The target is a cyclophilin-like domain-containing protein from Pseudomonadota. Its binding site is a set of strands and the loops around them, where aromatic side chains lie among charged and polar groups. The binder is a helical miniprotein of 73 residues. Every structure and every effect on binding described here is inferred by computation, not observed in an experiment.

Target sequence: MNDAHQTAYFTANGQTFDIQLENNPTAQAFAELLPLDLTMRDHLNNEKFAALPNALPRQDQTAGYIQTGDIMLYQGGTLVVFYECFTSSYRYTRIGKINNPDQLKQALGRKDVQVKLTIE

Starting binder: GYIAWAESMVEGLQNPKAKKFGKLLAKKLKKKMKKIKSAKEKQELALDFFSAMKIMDRSGDSSEAEELYKKLN

At the outset, the binder meets the site with helix 1, the loop after it, and helix 3. Each mutant is compared with the parent sequence, meaning the best design up to that point.

## Y2N and L13A

The binder's Tyr2, in helix 1, rests on target Ala51, while its loop residue Leu13 grazes target Tyr74. For Y2N with L13A, the prediction is a large setback. The mutant has no reliable placement on the target. Both mutations remove hydrophobic surface, which may matter, but their effects cannot be separated.

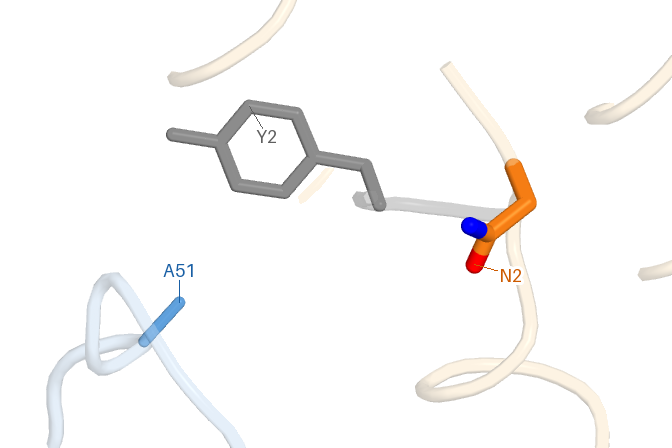
Y2N beside target Ala51, overlaid on the parent's pose, with the old side chain gray, the new one orange and the target blue. Only one of the repeated predictions is pictured each time, with dashes for its possible hydrogen bonds; the description keeps to bonds found in a majority of the models.

## N73Q

Asn73, the binder's last residue, has no lasting contact with the target. With N73Q, predicted affinity goes down, and the binder's placement becomes uncertain. The contacts do not explain why one extra methylene here should matter.

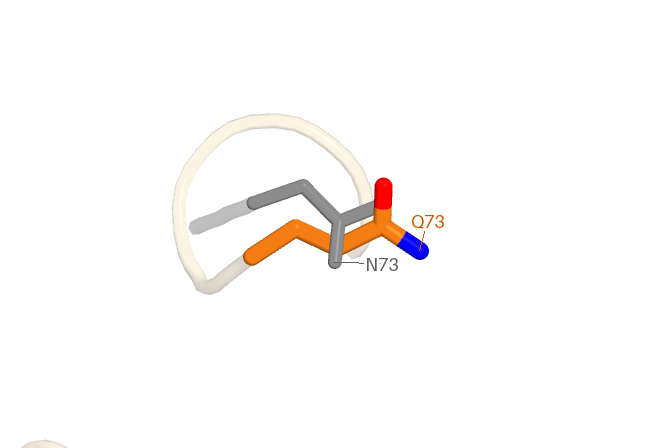
N73Q, with no target residue close enough to draw.

## K54F

The binder's Lys54, in helix 3, lies against target His43 and Tyr90. As modeled, K54F leaves binding about the same, and it is not kept.

The ring settles among target His43, Phe49, Tyr74, Thr78 and Val80, but the binder shifts. Its Tyr2 and Trp5 leave target Ala51, and Trp5 gives up a hydrogen bond to Gly77 while moving onto Pro53, Asn54 and Ala55. The gains and losses may simply cancel.

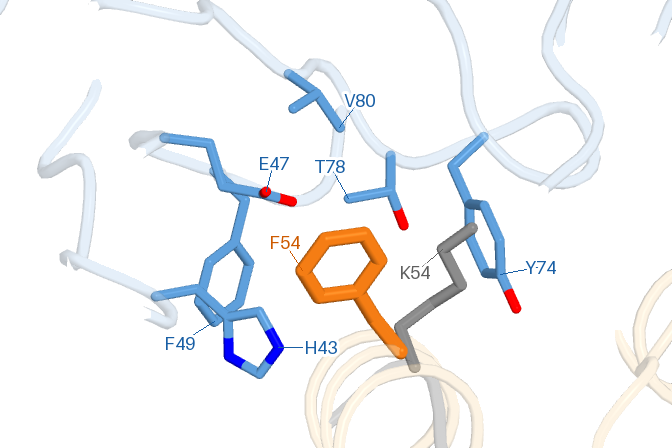
K54F near target His43, Phe49, Tyr74, Thr78 and Val80, with the old binder overlaid on the new pose.

## W5R

The binder's Trp5, in helix 1, covers target Ala51, Gly77 and Thr78, and hydrogen-bonds to Thr78 and the Gly77 backbone. The W5R mutant is predicted to bind far more strongly and becomes the parent sequence.

Arg5 lies against target Ala55 and hydrogen-bonds to the backbone of both Leu52 and Gly77. A guanidinium group on a flexible stalk can reach several carbonyls, whereas an indole has one donor, which probably explains the better fit. The binder also repositions. Its Met9 and Gly12 engage target Gln75, and its Gln14 bonds to the Arg91 backbone, while earlier contacts from its Tyr2, Ser8 and Gly12 are lost.

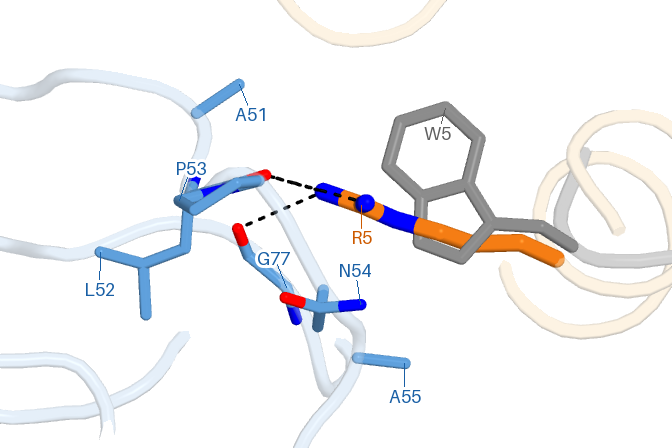
W5R near target Ala51, Leu52, Ala55 and Gly77, with the old binder overlaid on the new pose.

## R5F and L13R

R5F replaces the arginine bonded to target Leu52 and Gly77, and L13R replaces a leucine that brushes target Tyr74 and Gln75. The computed result is a large setback, with no dependable pose. A phenyl ring cannot donate arginine's hydrogen bonds, though the new charge at binder position 13 could also contribute.

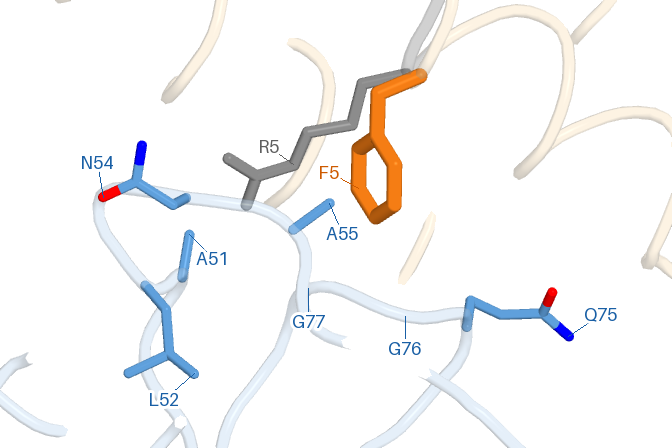
R5F near target Leu52, Ala55 and Gly77, overlaid on the parent's pose.

## R5Q and L47A

R5Q changes the same backbone-binding arginine, while L47A shortens a helix 3 leucine that now only skims target Ala51. Predicted affinity falls sharply.

Gln5 still touches target Ala55 but makes neither hydrogen bond, and the binder's Ala47 stays in marginal contact with Ala51. Glutamine may be too short to span the two backbone sites, although the loss of the leucine cannot be discounted.

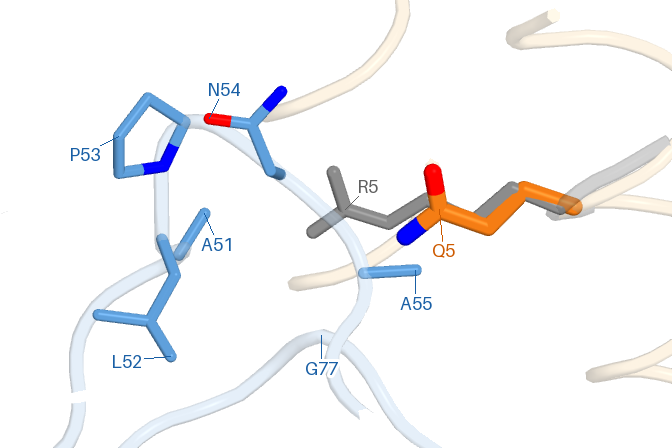
R5Q near target Leu52, Ala55 and Gly77.

## L47T and E64Y

The binder's Leu47 sits at the fringe of target Ala51, and its Glu64, in helix 4, forms a salt bridge with target Arg41. Modeled together, L47T and E64Y appear to impair binding severely.

Thr47 remains peripheral, and Tyr64 hardly reaches the arginine. The lost charge pair is the visible cost, but a β-branched threonine could also unsettle helix 3.

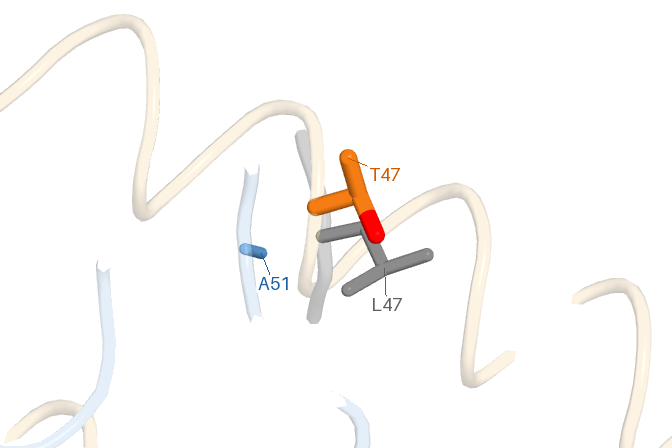
L47T beside target Ala51.

## L13M and Y69K

The binder's Leu13 lightly touches target Tyr74 and Gln75, and its Tyr69, in helix 4, has no regular partner on the target. The L13M and Y69K mutant is expected to bind more strongly than the parent sequence, and both mutations carry forward.

Met13 is as peripheral as the leucine was, and Lys69 has no steady contact. The gains lie elsewhere: the binder's Ser8 hydrogen-bonds to target Arg58, its Leu47 closes onto Ala51, and its Asp57 lies against Tyr74. This suggests a subtle reseating that cannot be assigned to either mutation.

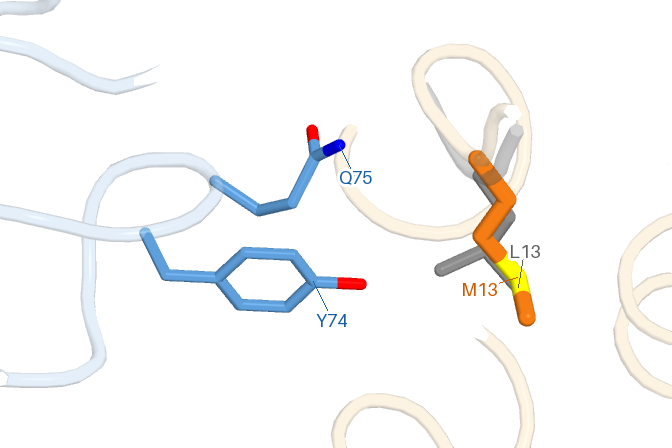
L13M beside target Tyr74 and Gln75.

## F50V

The binder's Phe50, in helix 3, rests on target Ala51. F50V amounts to a large predicted setback, and no convincing pose emerges. Valine has less reach and is a poorer helix former, so it may fail to cover Ala51 or weaken the helix itself.

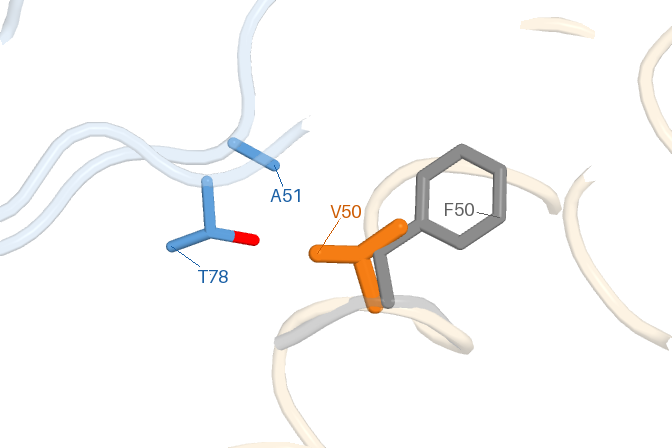
F50V near target Ala51 and Thr78, overlaid on the parent's pose.

## S59A

The binder's Ser59, in helix 3, makes glancing contact with target His43 and Leu44. Predicted affinity for S59A drops steeply.

Ala59 only brushes Leu44. The binder's Arg58 leaves target Tyr74, while its Ser51 gains contact with Phe49. These small rearrangements do not readily explain so large an effect.

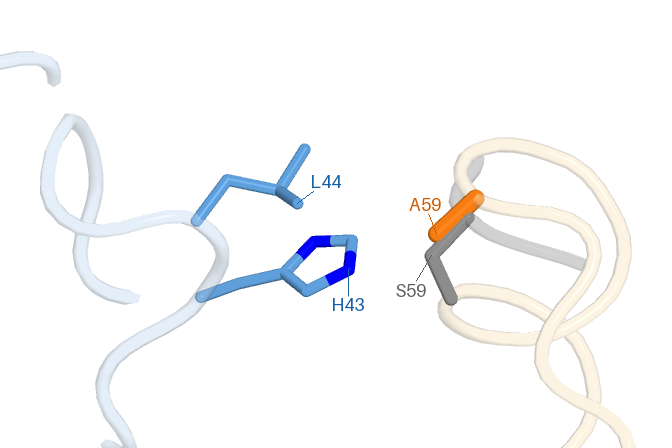
S59A beside target His43 and Leu44.

## K54F and N73Q

In the current parent sequence, Lys54 hydrogen-bonds to target His43, pairs with Glu47, and lies against Phe49 and Tyr74. The binder's Asn73 still has no steady contact. Modeled together, K54F and N73Q appear to enhance binding, and both are kept.

Phe54 nestles among target His43, Phe49, Tyr74, Thr78 and Val80, while Gln73 finds no partner. The binder's Arg58 moves from target Leu44 and Tyr74 to His43. A ring suits this largely aromatic pocket, and it may be easier to accommodate now that Arg5 has replaced Trp5. Neither mutation helps alone in the starting design, however, and neither is isolated here.

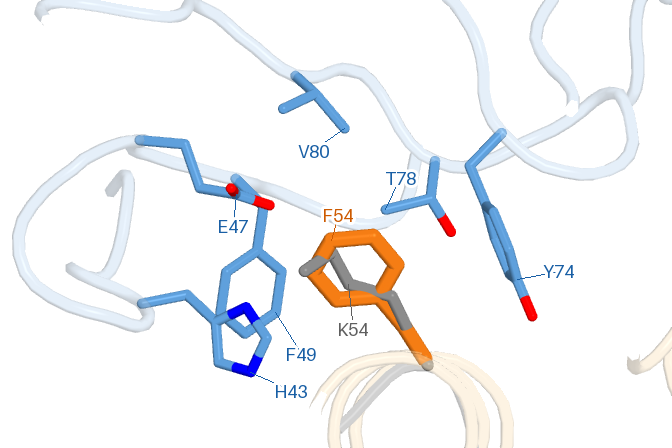
K54F among target His43, Glu47, Phe49, Tyr74, Thr78 and Val80.

## Q14M and F50S

The binder's loop residue Gln14 hydrogen-bonds to the backbone of target Ser89 and Arg91 and leans on Tyr90 and Arg91. Its Phe50 covers target Ala51. With Q14M and F50S, the mutant is predicted to bind far less strongly.

Met14 keeps only the Tyr90 contact, as one would expect without the amide, and Ser50 scarcely reaches Ala51. Either loss could be responsible, and the second echoes F50V.

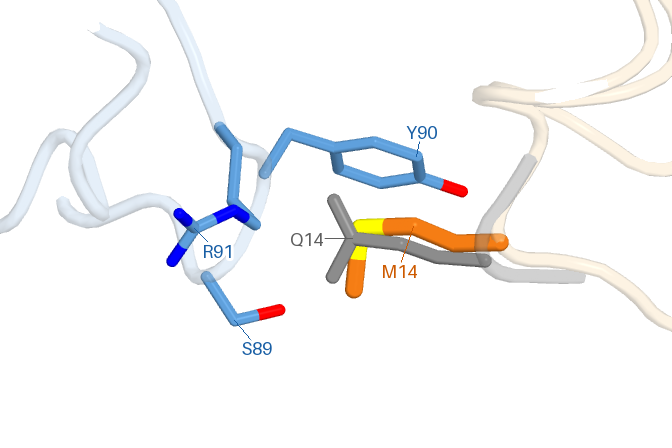
Q14M beside target Ser89, Tyr90 and Arg91.

## S59A with Phe54 present

The binder's Ser59 now sits against target Leu44. In this background, S59A is again a large computed setback.

Ala59 loses Leu44 and just grazes His43, and the binder's Ser8 no longer bonds to target Arg58. The repeat suggests that the hydroxyl matters, perhaps for local geometry, although it makes no evident hydrogen bond to the target.

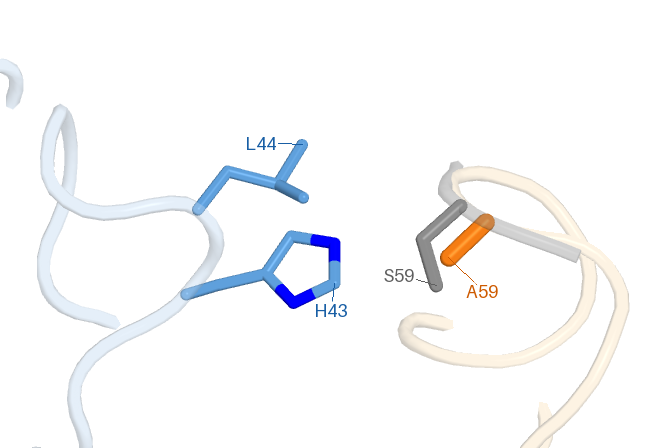
S59A near target His43 and Leu44.

## M9R and F54I

The binder's Met9, in helix 1, lies across target Tyr74 and Gln75, and its Phe54 fills the pocket between His43, Phe49 and Tyr74. With M9R and F54I, predicted affinity goes far down, and the binder has no well-defined position. Arginine puts a charge where a nonpolar side chain lay, and isoleucine lacks the ring's flat face, so either could disturb the packing around Tyr74.

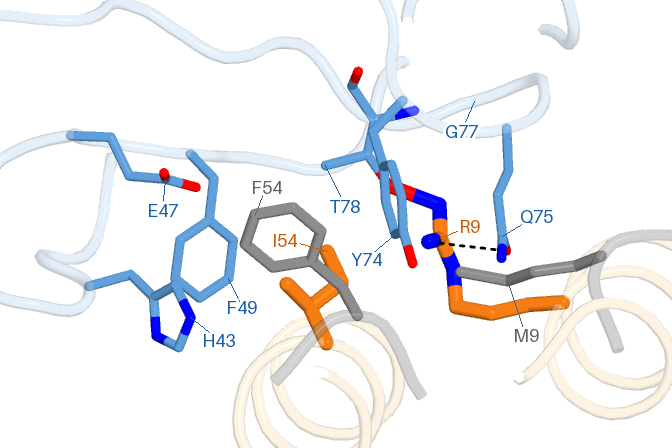
F54I and M9R near target His43, Phe49, Tyr74, Gln75 and Thr78.

## R5I and F50Y

The binder's Arg5 bonds to the backbone of target Leu52 and Gly77, and its Phe50 rests on Ala51. In the model, R5I with F50Y greatly impairs binding.

Ile5 touches target Asn54 and Ala55 without hydrogen bonding, and the binder's Gln14 loses its bond to Ser89. Tyr50 preserves the Ala51 contact. Removing the arginine is therefore the likelier cause, though the added hydroxyl is not tested alone.

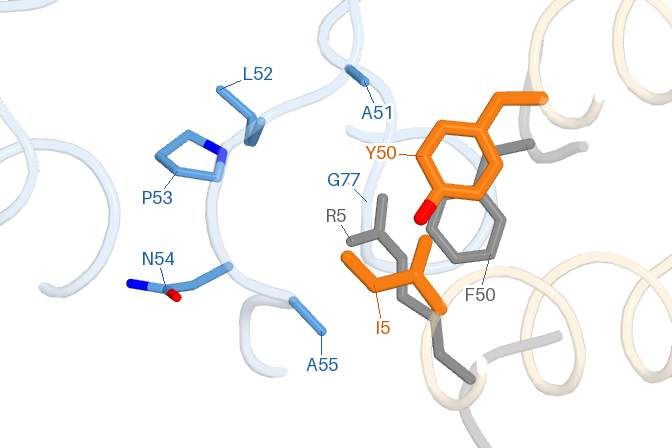
R5I and F50Y near target Ala51, Leu52, Asn54, Ala55 and Gly77.

## M9I and S59D

The binder's Met9 lies on target Tyr74 and Gln75, and its Ser59 on Leu44. The M9I and S59D mutant is expected to bind much less strongly than the parent sequence.

Ile9 makes a backbone hydrogen bond to Gln75 but loses methionine's packing, while Asp59 touches His43 and Leu44. Shorter reach at position 9 or a carboxylate beside a leucine could each be costly.

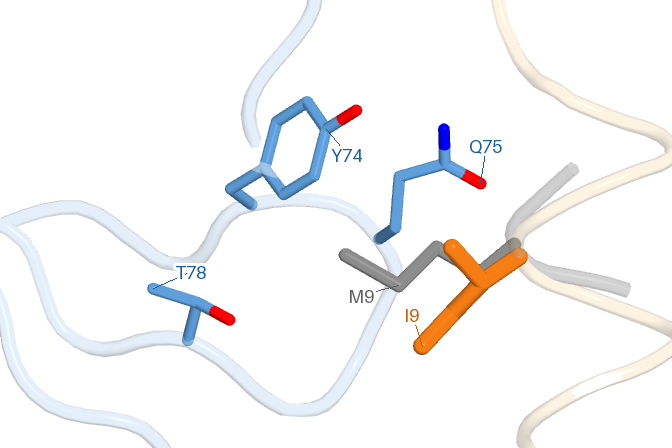
M9I near target Tyr74, Gln75 and Thr78.

## What the target favors

The best design carries W5R, L13M, K54F, Y69K and N73Q. It is predicted to bind far better than the starting binder, with a confidently modeled interface.

Final binder: GYIARAESMVEGMQNPKAKKFGKLLAKKLKKKMKKIKSAKEKQELALDFFSAMFIMDRSGDSSEAEELKKKLQ

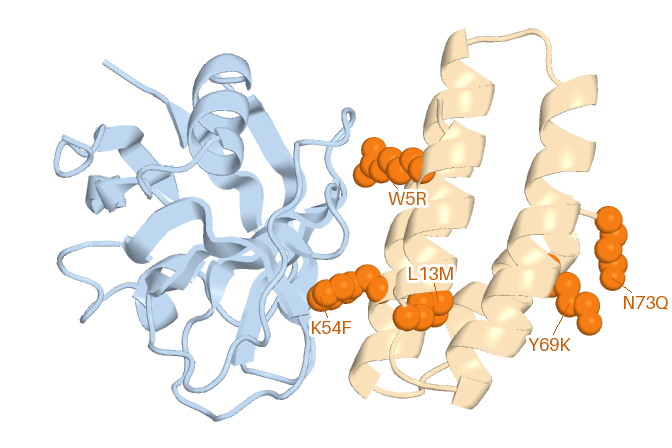
The final complex, with the target pale blue, the binder pale orange and side chains that differ from the start as orange spheres.

The predictions favor a nonpolar center flanked by hydrogen bonds to the target's backbone. The clearest preference is for arginine at binder position 5, reaching target Leu52 and Gly77. Glutamine at position 14 plays a similar role at Ser89 and Arg91. Between them, the favored arrangement has Met9 on target Tyr74 and Gln75, Leu47 and Phe50 over Ala51, and Phe54 in the pocket of His43, Phe49, Tyr74, Thr78 and Val80.

Around this center, the best model places the binder's Ser59 against target Leu44 and pairs its Glu64 with Arg41. The binder's Asp57 bonds to target Tyr74 and Tyr90, and its Arg58 to Glu47 and Tyr92, although neither position is varied.

The predictions argue most directly against valine at binder position 50 and alanine at 59. On the weaker evidence of paired mutations, they also disfavor removing the hydrogen-bonding groups at 5 and 14, losing the acid at 64, shrinking Leu47, or replacing Met9 or Phe54 with isoleucine.